# Designing a nanobody against a DUF2218 protein

The target was a DUF2218 domain-containing protein from Alphaproteobacteria, possibly a single domain of it: MTDATETQRAVAEVRTAHAKRYMGQLCKHFAHKVPAELEETSGVVRFPFGTLHARAEDDRLILEVEATPENLARIEEVTASHLVRFAFREEIAIDWRPA

The starting binder was a 121-residue nanobody: QVQLVESGGGLVQAGGSLRLSCAASGFTLIPLLEAWYRQAPGKEREWVAAISRFGGTTRYADSVKGRFTISRDNAKNTVYLQMNSLKPEDTAVYYCNVEMLDDYARIIMYWGQGTQVTVSA

A model of the two together, with the target as the first chain:
């Protein structure tokens, strides 16, 4: 937890009826830039600074990020900023918590 | 065009407090992260704290956790670092930092000029 090179995890649950669509947009957006995998209800994006896992449920999108402590803020913000842009027609809440 | 101006540094006795400010201007895009780093003489620059713009979170290095608080005033486009219970080992030049992500998922950083913080025993 205190070692800057050890990874930590954070999770956010985003309430939305559009979880599959947002997950797809998120993974497809980054697939041209970094390694990304997209399945029916799950996706993975592997940034140079950390890994994002996404899982879509009917009423929520579950996001989990893993990175070093310094990079945790970066991957959280990259994820949230893009999701907010994709969700331009609704207000969504993204609250990261330790996993 | 992007400008970051730190202020609030100075000399303070151990156990004291300071509040650093970083006024930002010249952005055409909203930054992803705003952060404070510090560099003591002869040492590498180290991360201290970060505040997200979109995700609503704050993060701290273990060495300052519980003593420092990062915050943002969006109306003033200013980020603050409240430093309490200061120790001589907190002596450093403190730098404001803004991060953006380019089109290739690379981190681009903008830095201020720094403000000196000196904590005397």
């Amino acid at each position: 937890m205190t070692d800057a090179t050890e990874t930590q995890r954070a999770v956010a649950e985003v309430r939305t009826a559009h979880a599959k669509r947002y997950m797809g947009q998120l993974c497809k957006h980054f697939a041209h830039k970094v390694p990304a995998e997209l399945e029916e209800t799950s996706g993975v994006v592997r940034f140079p600074f950390g890994t994002l896992h996404a899982r879509a449920e009917d009423d929520r999108l579950i996001l989990e990020v893993e990175a070093t402590p310094e990079n945790l803020a970066r991957i959280e913000e990259v994820t949230a900023s893009h999701l907010v842009r994709f969700a331009f027609r609704e207000e969504i809440a993204i609250d990261w918590r330790p996993a | 065009q992007v400008q970051l101006v730190e202020s609030g540094g100075g000399l303070v006795q151990a156990g004291g407090s300071l509040r650093l400010s970083c006024a930002a201007s010249g952005f055409t895009l909203i930054p992803l992260l705003e952060a404070w780093y510090r560099q003591a003489p002869g040492k590498e620059r180290e991360w201290v704290a970060a505040i997200s713009r979109f995700g609503g979170t704050t993060r701290y290095a273990d060495s300052v956790k519980g003593r420092f608080t990062i915050s943002r005033d969006n109306a003033k486009n200013t980020v603050y670092l409240q430093m309490n219970s200061l120790k001589p080992e907190d002596t450093a030049v403190y730098y404001c930092n803004v991060e953006m992500l380019d089109d290739y998922a690379r981190i681009i950083m903008y830095w201020g000029q720094g403000t000196q913080v000196t904590v005397s025993a």

The site centred on a helical stretch of the target, from Pro69 to Val84, where charged residues (Glu70, Arg74, Glu76, Glu77) lay among nonpolar ones (Ala73, Val78, Ala80). Target Phe30, Lys33, Val34, Phe47, Phe49 and Ile94 bordered it.

All structures and outcomes here were computed, and none was measured. Residues are numbered sequentially along each chain, not by an antibody scheme. Each mutant was made from, and compared with, the best design so far, called the parent sequence.

## 1. F54N

This mutation exchanged the nanobody's Phe54, in CDR2, for a small polar residue. The model could not place the starting design reliably on the target, so Phe54 had no assignable partners. The mutant was about as likely to bind, by the model, and was not kept. Its position on the target was equally unresolved.

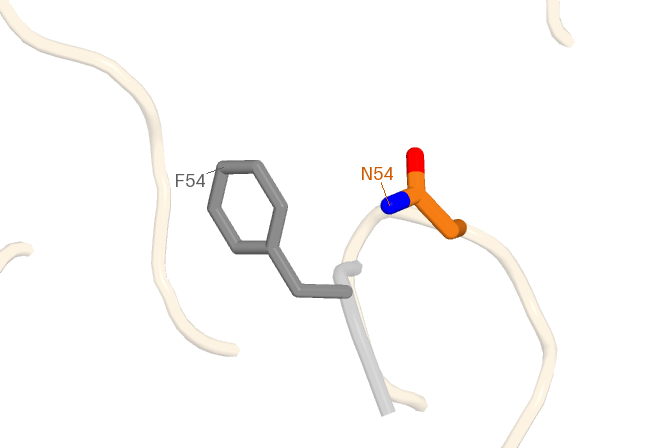
F54N with the old binder laid onto the new pose, the old side chain gray and the new one orange; target residues, blue in close-ups, are too distant to appear. These views use one predicted model apiece and draw its polar contacts as dashes; the discussion ignores those that don't recur across predictions.

## 2. G55D

Gly55, also in CDR2 and without defined contacts, became aspartate. The model rated this mutant less likely to bind. It too lacked a reliable placement, so no contact could explain the decline.

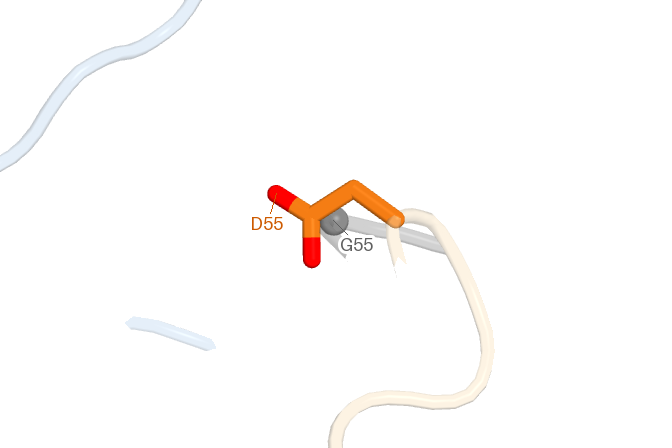
G55D with the old binder laid onto the new pose and no target residue near enough to draw.

## 3. F54L and G55L

Both CDR2 residues, neither with established partners, became leucine. By the model, the mutant was far more likely to bind, and it became the parent sequence.

A defined complex emerged. Both leucines hydrogen-bonded through their backbones to target Glu77 and rested against target Ala80, with Leu54 also reaching target Ser81. Nonpolar side chains probably suited this surface of small residues while holding the loop beside the glutamate. This mutant alone could not divide the credit between them.

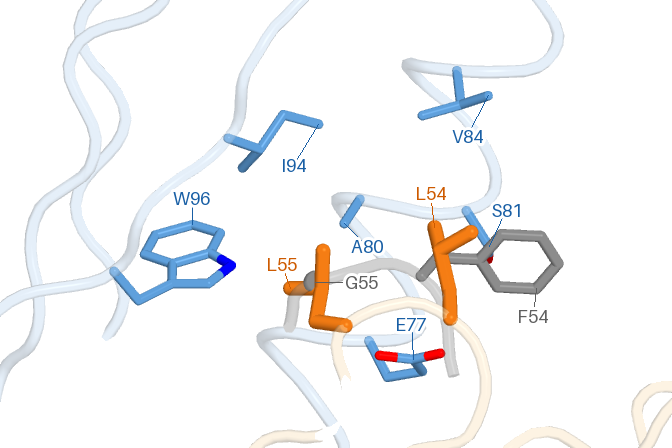
F54L and G55L with target Glu77, Ala80, Ser81, Val84, Ile94 and Trp96.

## 4. L54I and A105P

Leu54 had bonded to target Glu77 and lain against target Ala80 and Ser81, whereas Ala105, in CDR3, had no steady partner. With isoleucine and proline in their places, the nanobody was predicted to be less likely to bind.

Ile54 kept the backbone bond, but its packing moved from target Ala80 to Glu77. Pro105 met target Phe30, Val34 and Phe47. Meanwhile, the nanobody's framework residues Tyr37 and Trp47 lost their contacts with target Glu70 and Pro69, respectively. Those losses may have outweighed the new packing.

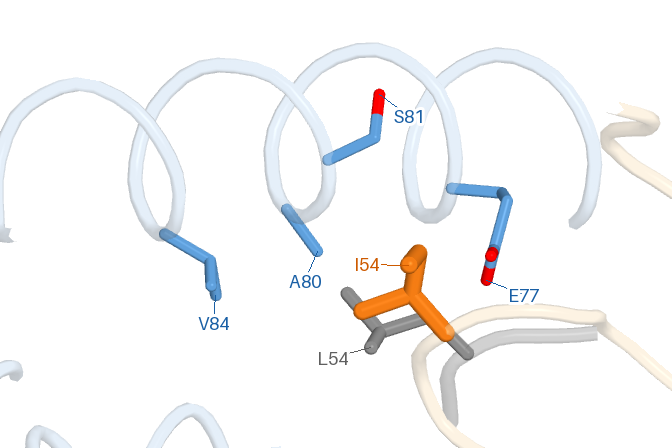
L54I with target Glu77, Ala80, Ser81 and Val84.

## 5. L55Y

Tyrosine replaced Leu55, which had contacted target Ala80 and made a backbone bond to target Glu77. Binding became less likely in the model.

Tyr55 reached target Ile94 and hydrogen-bonded to the backbone of target Ile92, but gave up both original contacts. Nanobody Leu54 also left target Ser81. The large ring probably displaced the loop, and gains elsewhere, including a bond from nanobody Tyr37 to target Arg74, did not compensate.

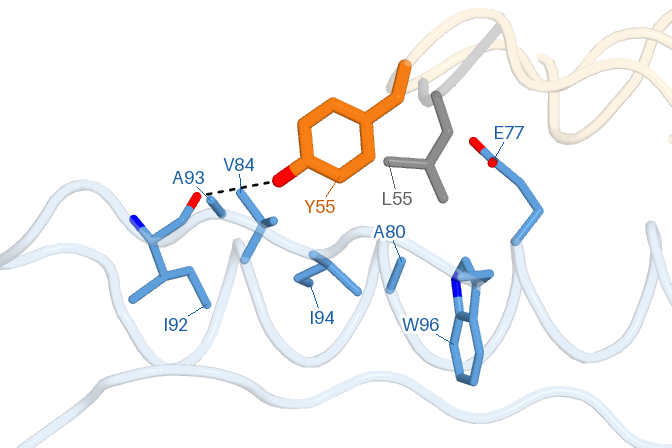
L55Y with target Glu77, Ala80, Val84, Ile92, Ile94 and Trp96.

## 6. L54R

Leu54, seated on target Ala80 and Ser81 beside Glu77, became a long, positively charged arginine. The model judged the mutant far less likely to bind.

Arg54 retained the backbone bond to target Glu77 and touched target Ser81 and Val84, but formed no salt bridge. Contact with target Ala80 disappeared, as did the backbone bond from nanobody Arg53 to target Glu77. A nearby acid was apparently not enough to make a basic side chain fit.

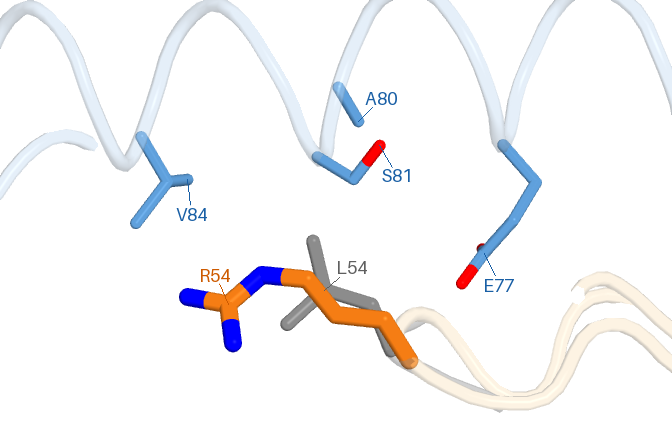
L54R with target Glu77, Ala80, Ser81 and Val84.

## 7. M109W

Met109, in CDR3, only grazed target Arg74 and was replaced by tryptophan. The result was a nanobody less likely to bind, according to the model. Aromatic rings can stack against arginine, but Trp109 remained just as marginal. The contacts did not explain the loss.

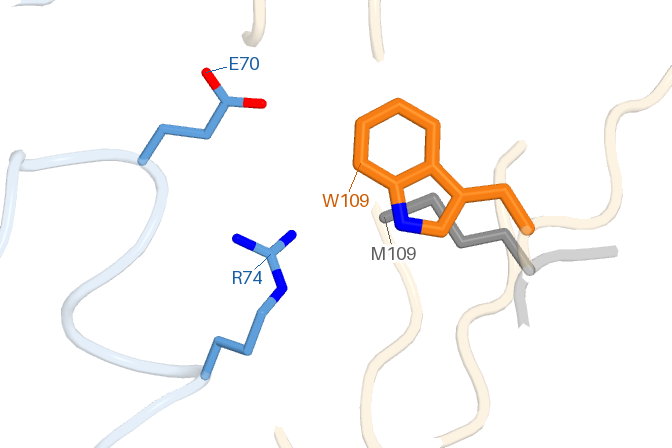
M109W with target Glu70 and Arg74.

## 8. L33Y and L101Y

Leu33, in CDR1, had packed against target Ala73 and Arg74, while Leu101, in CDR3, had just brushed target His82. Both became tyrosine. The mutant was far less likely to bind, by the model, which could no longer settle on a complex. A ring may have been too bulky against the helix at position 33, although either mutation could have been responsible.

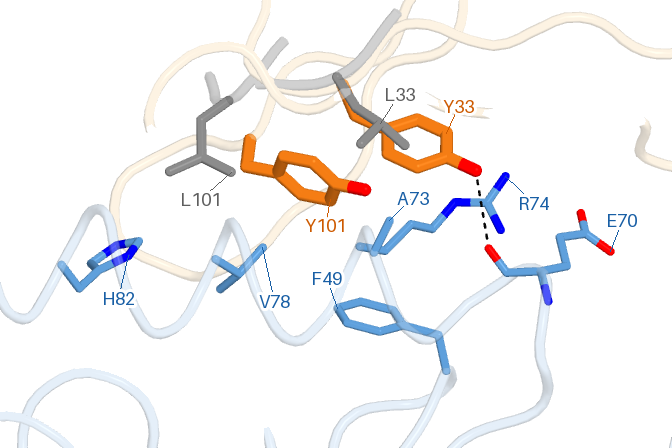
L33Y and L101Y with target Phe49, Glu70, Ala73, Arg74, Val78 and His82.

## 9. L55F

Phenylalanine took the place of Leu55, with its backbone bond to target Glu77 and its packing against target Ala80. This lowered the modelled likelihood of binding.

Phe55 lay against target Ala80, Val84 and Ile94, yet the backbone bond was gone and nanobody Leu54 lost target Ala80. Both aromatic residues at position 55 had broken the same bond, suggesting that their bulk cost more in loop placement than it returned in packing.

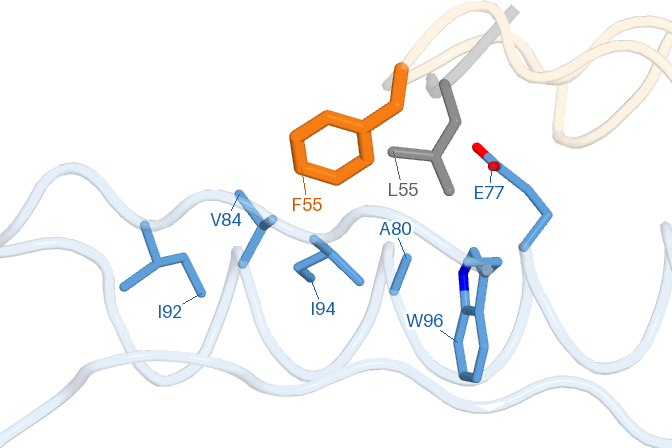
L55F with target Glu77, Ala80, Val84, Ile92, Ile94 and Trp96.

## 10. L54I

Here isoleucine was the only change, replacing the leucine that met target Glu77, Ala80 and Ser81. By the model, binding was far less likely.

Ile54 again kept its backbone bond and traded packing on target Ala80 for Glu77, while nanobody Arg53 lost its bond to that glutamate. Isoleucine is leucine's isomer but branches nearer the backbone, so shape was the likely problem. The smaller decline in mutant 4 suggested that Pro105 had offset some of the damage.

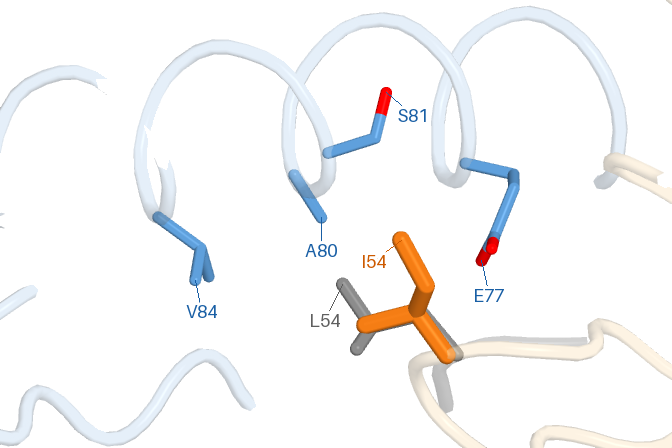
L54I with target Glu77, Ala80, Ser81 and Val84.

## 11. L32I and I107E

Leu32, in CDR1, had rested on target Glu77 and Val78, and Ile107, in CDR3, on target Phe49 and Arg74. They became isoleucine and glutamate, respectively. The model found this combination less likely to bind.

Glu107 formed a salt bridge with target Arg74 but left target Phe49, and Ile32 kept only a faint touch on its partners. Nanobody Arg53 also lost its backbone bond to target Glu77. The charge pair probably could not repay these losses, though neither mutation was tested alone.

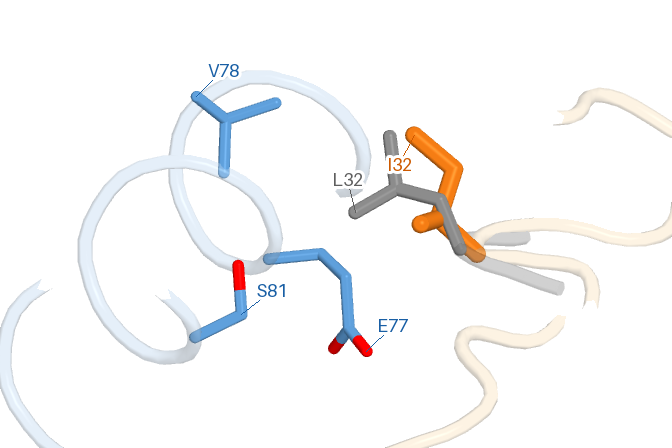
L32I with target Glu77, Val78 and Ser81.

## 12. L33D

Aspartate replaced Leu33, which had covered target Ala73 and Arg74. The mutant came out far less likely to bind in the model, and no reliable complex remained. Despite the nearby arginine, a short, charged group was probably costly to bury between target Glu70 and Glu77. Together with mutant 8, this suggested a need for a medium-sized aliphatic side chain.

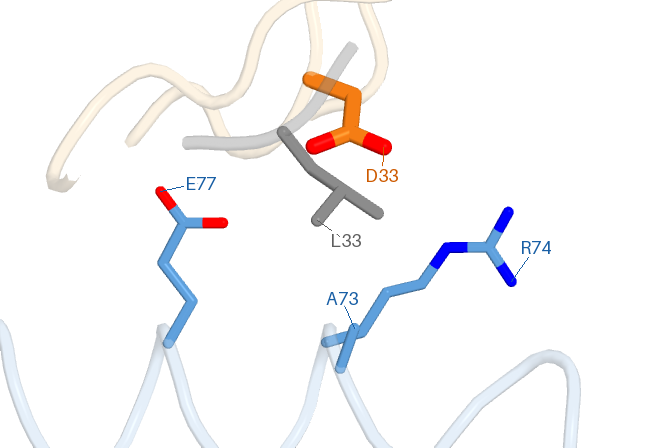
L33D with target Ala73, Arg74 and Glu77.

## 13. S52T

Ser52, in CDR2, touched and hydrogen-bonded to target Glu77. Changing it to threonine added a methyl group and retained the hydroxyl. The model rated the mutant far more likely to bind, and it became the parent sequence.

Thr52 preserved the bond and also packed against target Ala73, so the methyl probably filled a small gap. Nanobody Tyr37 gained a bond to target Arg74, but that had also appeared in the unsuccessful mutant 5 and was unlikely to be the main cause.

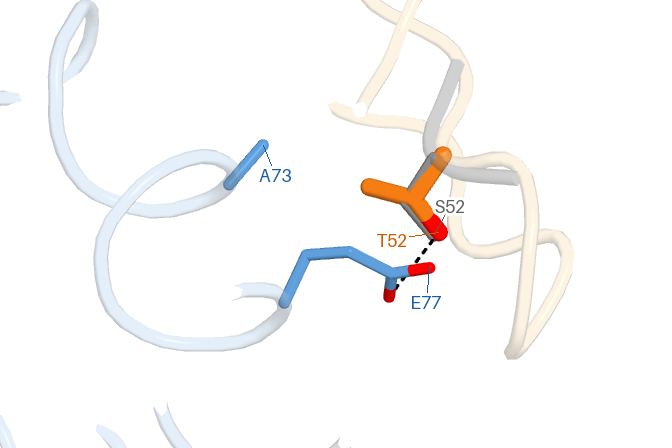
S52T with target Ala73 and Glu77.

## 14. Y104F

This mutation removed the hydroxyl from Tyr104, a CDR3 residue in glancing contact with target Lys33. The modelled likelihood of binding was essentially unchanged, and the parent sequence was retained. Phe104 skimmed the same lysine, so the hydroxyl seemed to contribute little.

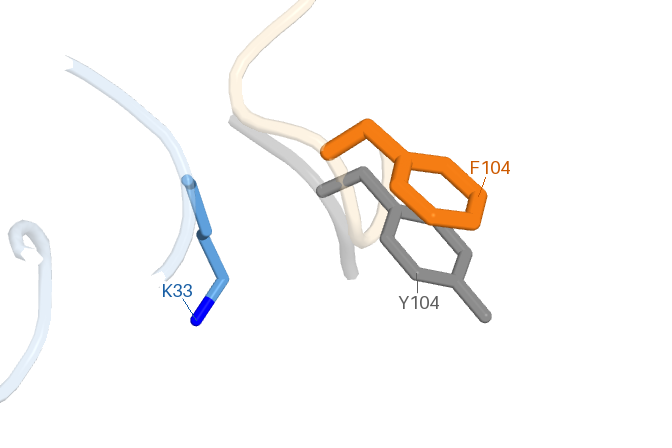
Y104F with target Lys33.

## 15. L101H

Leu101, which in this parent sequence lay against target Val78, became histidine. The mutant was about as likely to bind, by the model, and was not carried forward.

His101 kept that contact. Nanobody Tyr104 settled against target Lys33, while nanobody Tyr37 lost its bond to target Arg74. Tolerance of a polar ring here hinted, without proving, that position 33 had been the greater problem in mutant 8.

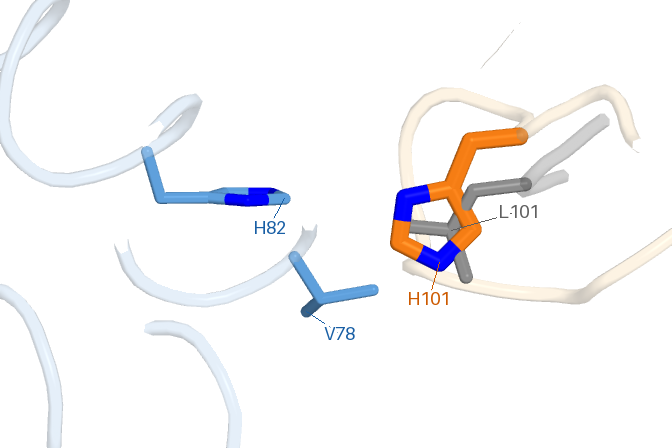
L101H with target Val78 and His82.

## 16. L54F

Leu54 now touched target Ala80, Ser81 and Val84 and bonded to target Glu77. Restoring the original phenylalanine made the nanobody far less likely to bind, according to the model.

Phe54 kept all those partners, but despite some new packing elsewhere, nanobody Leu33, Tyr37 and Trp47 lost their packing against target Ala73, Glu70 and Pro69, respectively. The larger ring may have tilted the nanobody away from that end of the helix. This reversion showed that Leu54 mattered even with Leu55 present.

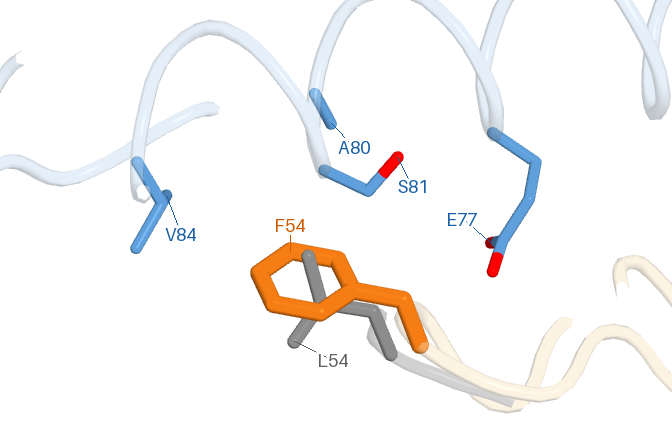
L54F with target Glu77, Ala80, Ser81 and Val84.

## 17. A105V

Ala105, which in this parent sequence contacted target Phe30 and Lys33, was enlarged to valine. By the model, the mutant was more likely to bind, and it became the parent sequence.

Val105 kept both partners and added target Val34, Phe47 and Phe49. It probably filled a largely aromatic hollow that alanine was too small to occupy, consistent with the apparent benefit of proline in mutant 4.

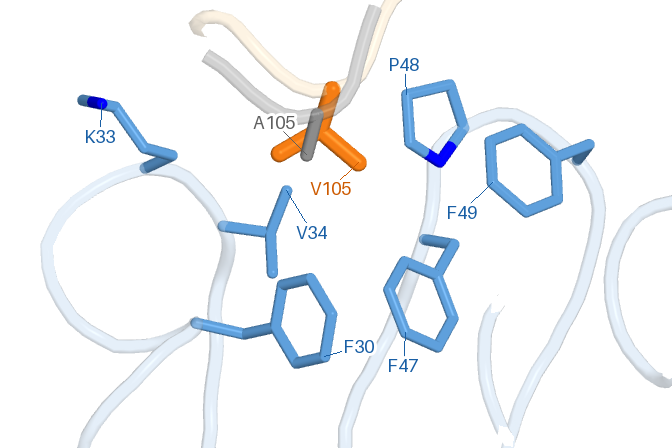
A105V with target Phe30, Lys33, Val34, Phe47, Pro48 and Phe49.

## The resulting design

Mutant 17 was the best design overall: QVQLVESGGGLVQAGGSLRLSCAASGFTLIPLLEAWYRQAPGKEREWVAAITRLLGTTRYADSVKGRFTISRDNAKNTVYLQMNSLKPEDTAVYYCNVEMLDDYVRIIMYWGQGTQVTVSA

It carried S52T, F54L, G55L and A105V. The model placed it confidently on the target and rated it far more likely to bind than the starting nanobody.

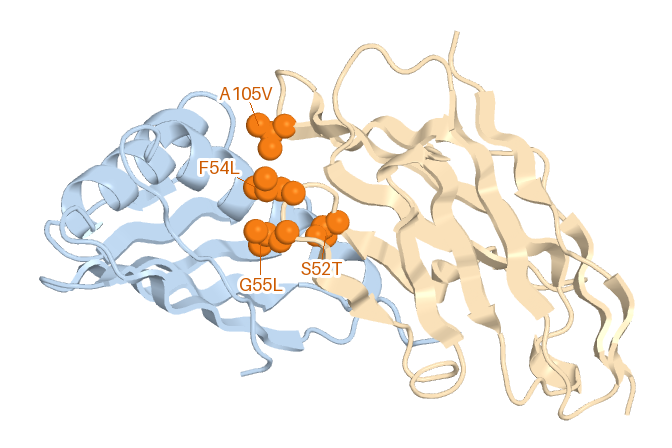
The final complex, with the target pale blue, the binder pale orange and side chains that differ from the start as orange spheres.

## What the predictions favored

Target Glu77 anchored the modelled interface, accepting hydrogen bonds from nanobody Thr52 and the backbone of residues 53 to 55. The predictions favored threonine at 52, where it also met target Ala73, and leucines at 54 and 55, over target Ala80. They also favored leucine at 33, against target Ala73 and Arg74, and valine at 105, among the target's phenylalanines.

Nanobody Leu32 and Ile107 supplied further nonpolar packing, and framework Tyr37 and Trp47 covered target Pro69 and Glu70. Nanobody Arg59 and Glu99 formed salt bridges with target Glu76 and Arg74, respectively, although their importance was untested. Binder positions 101 and 104 tolerated the single mutations tried.

The predictions disfavored isoleucine, arginine or phenylalanine at binder position 54, aromatic rings at 55, aspartate at 33 and tryptophan at 109. Overall, they favored closely fitting aliphatic side chains that added packing while preserving the hydrogen bonds to target Glu77.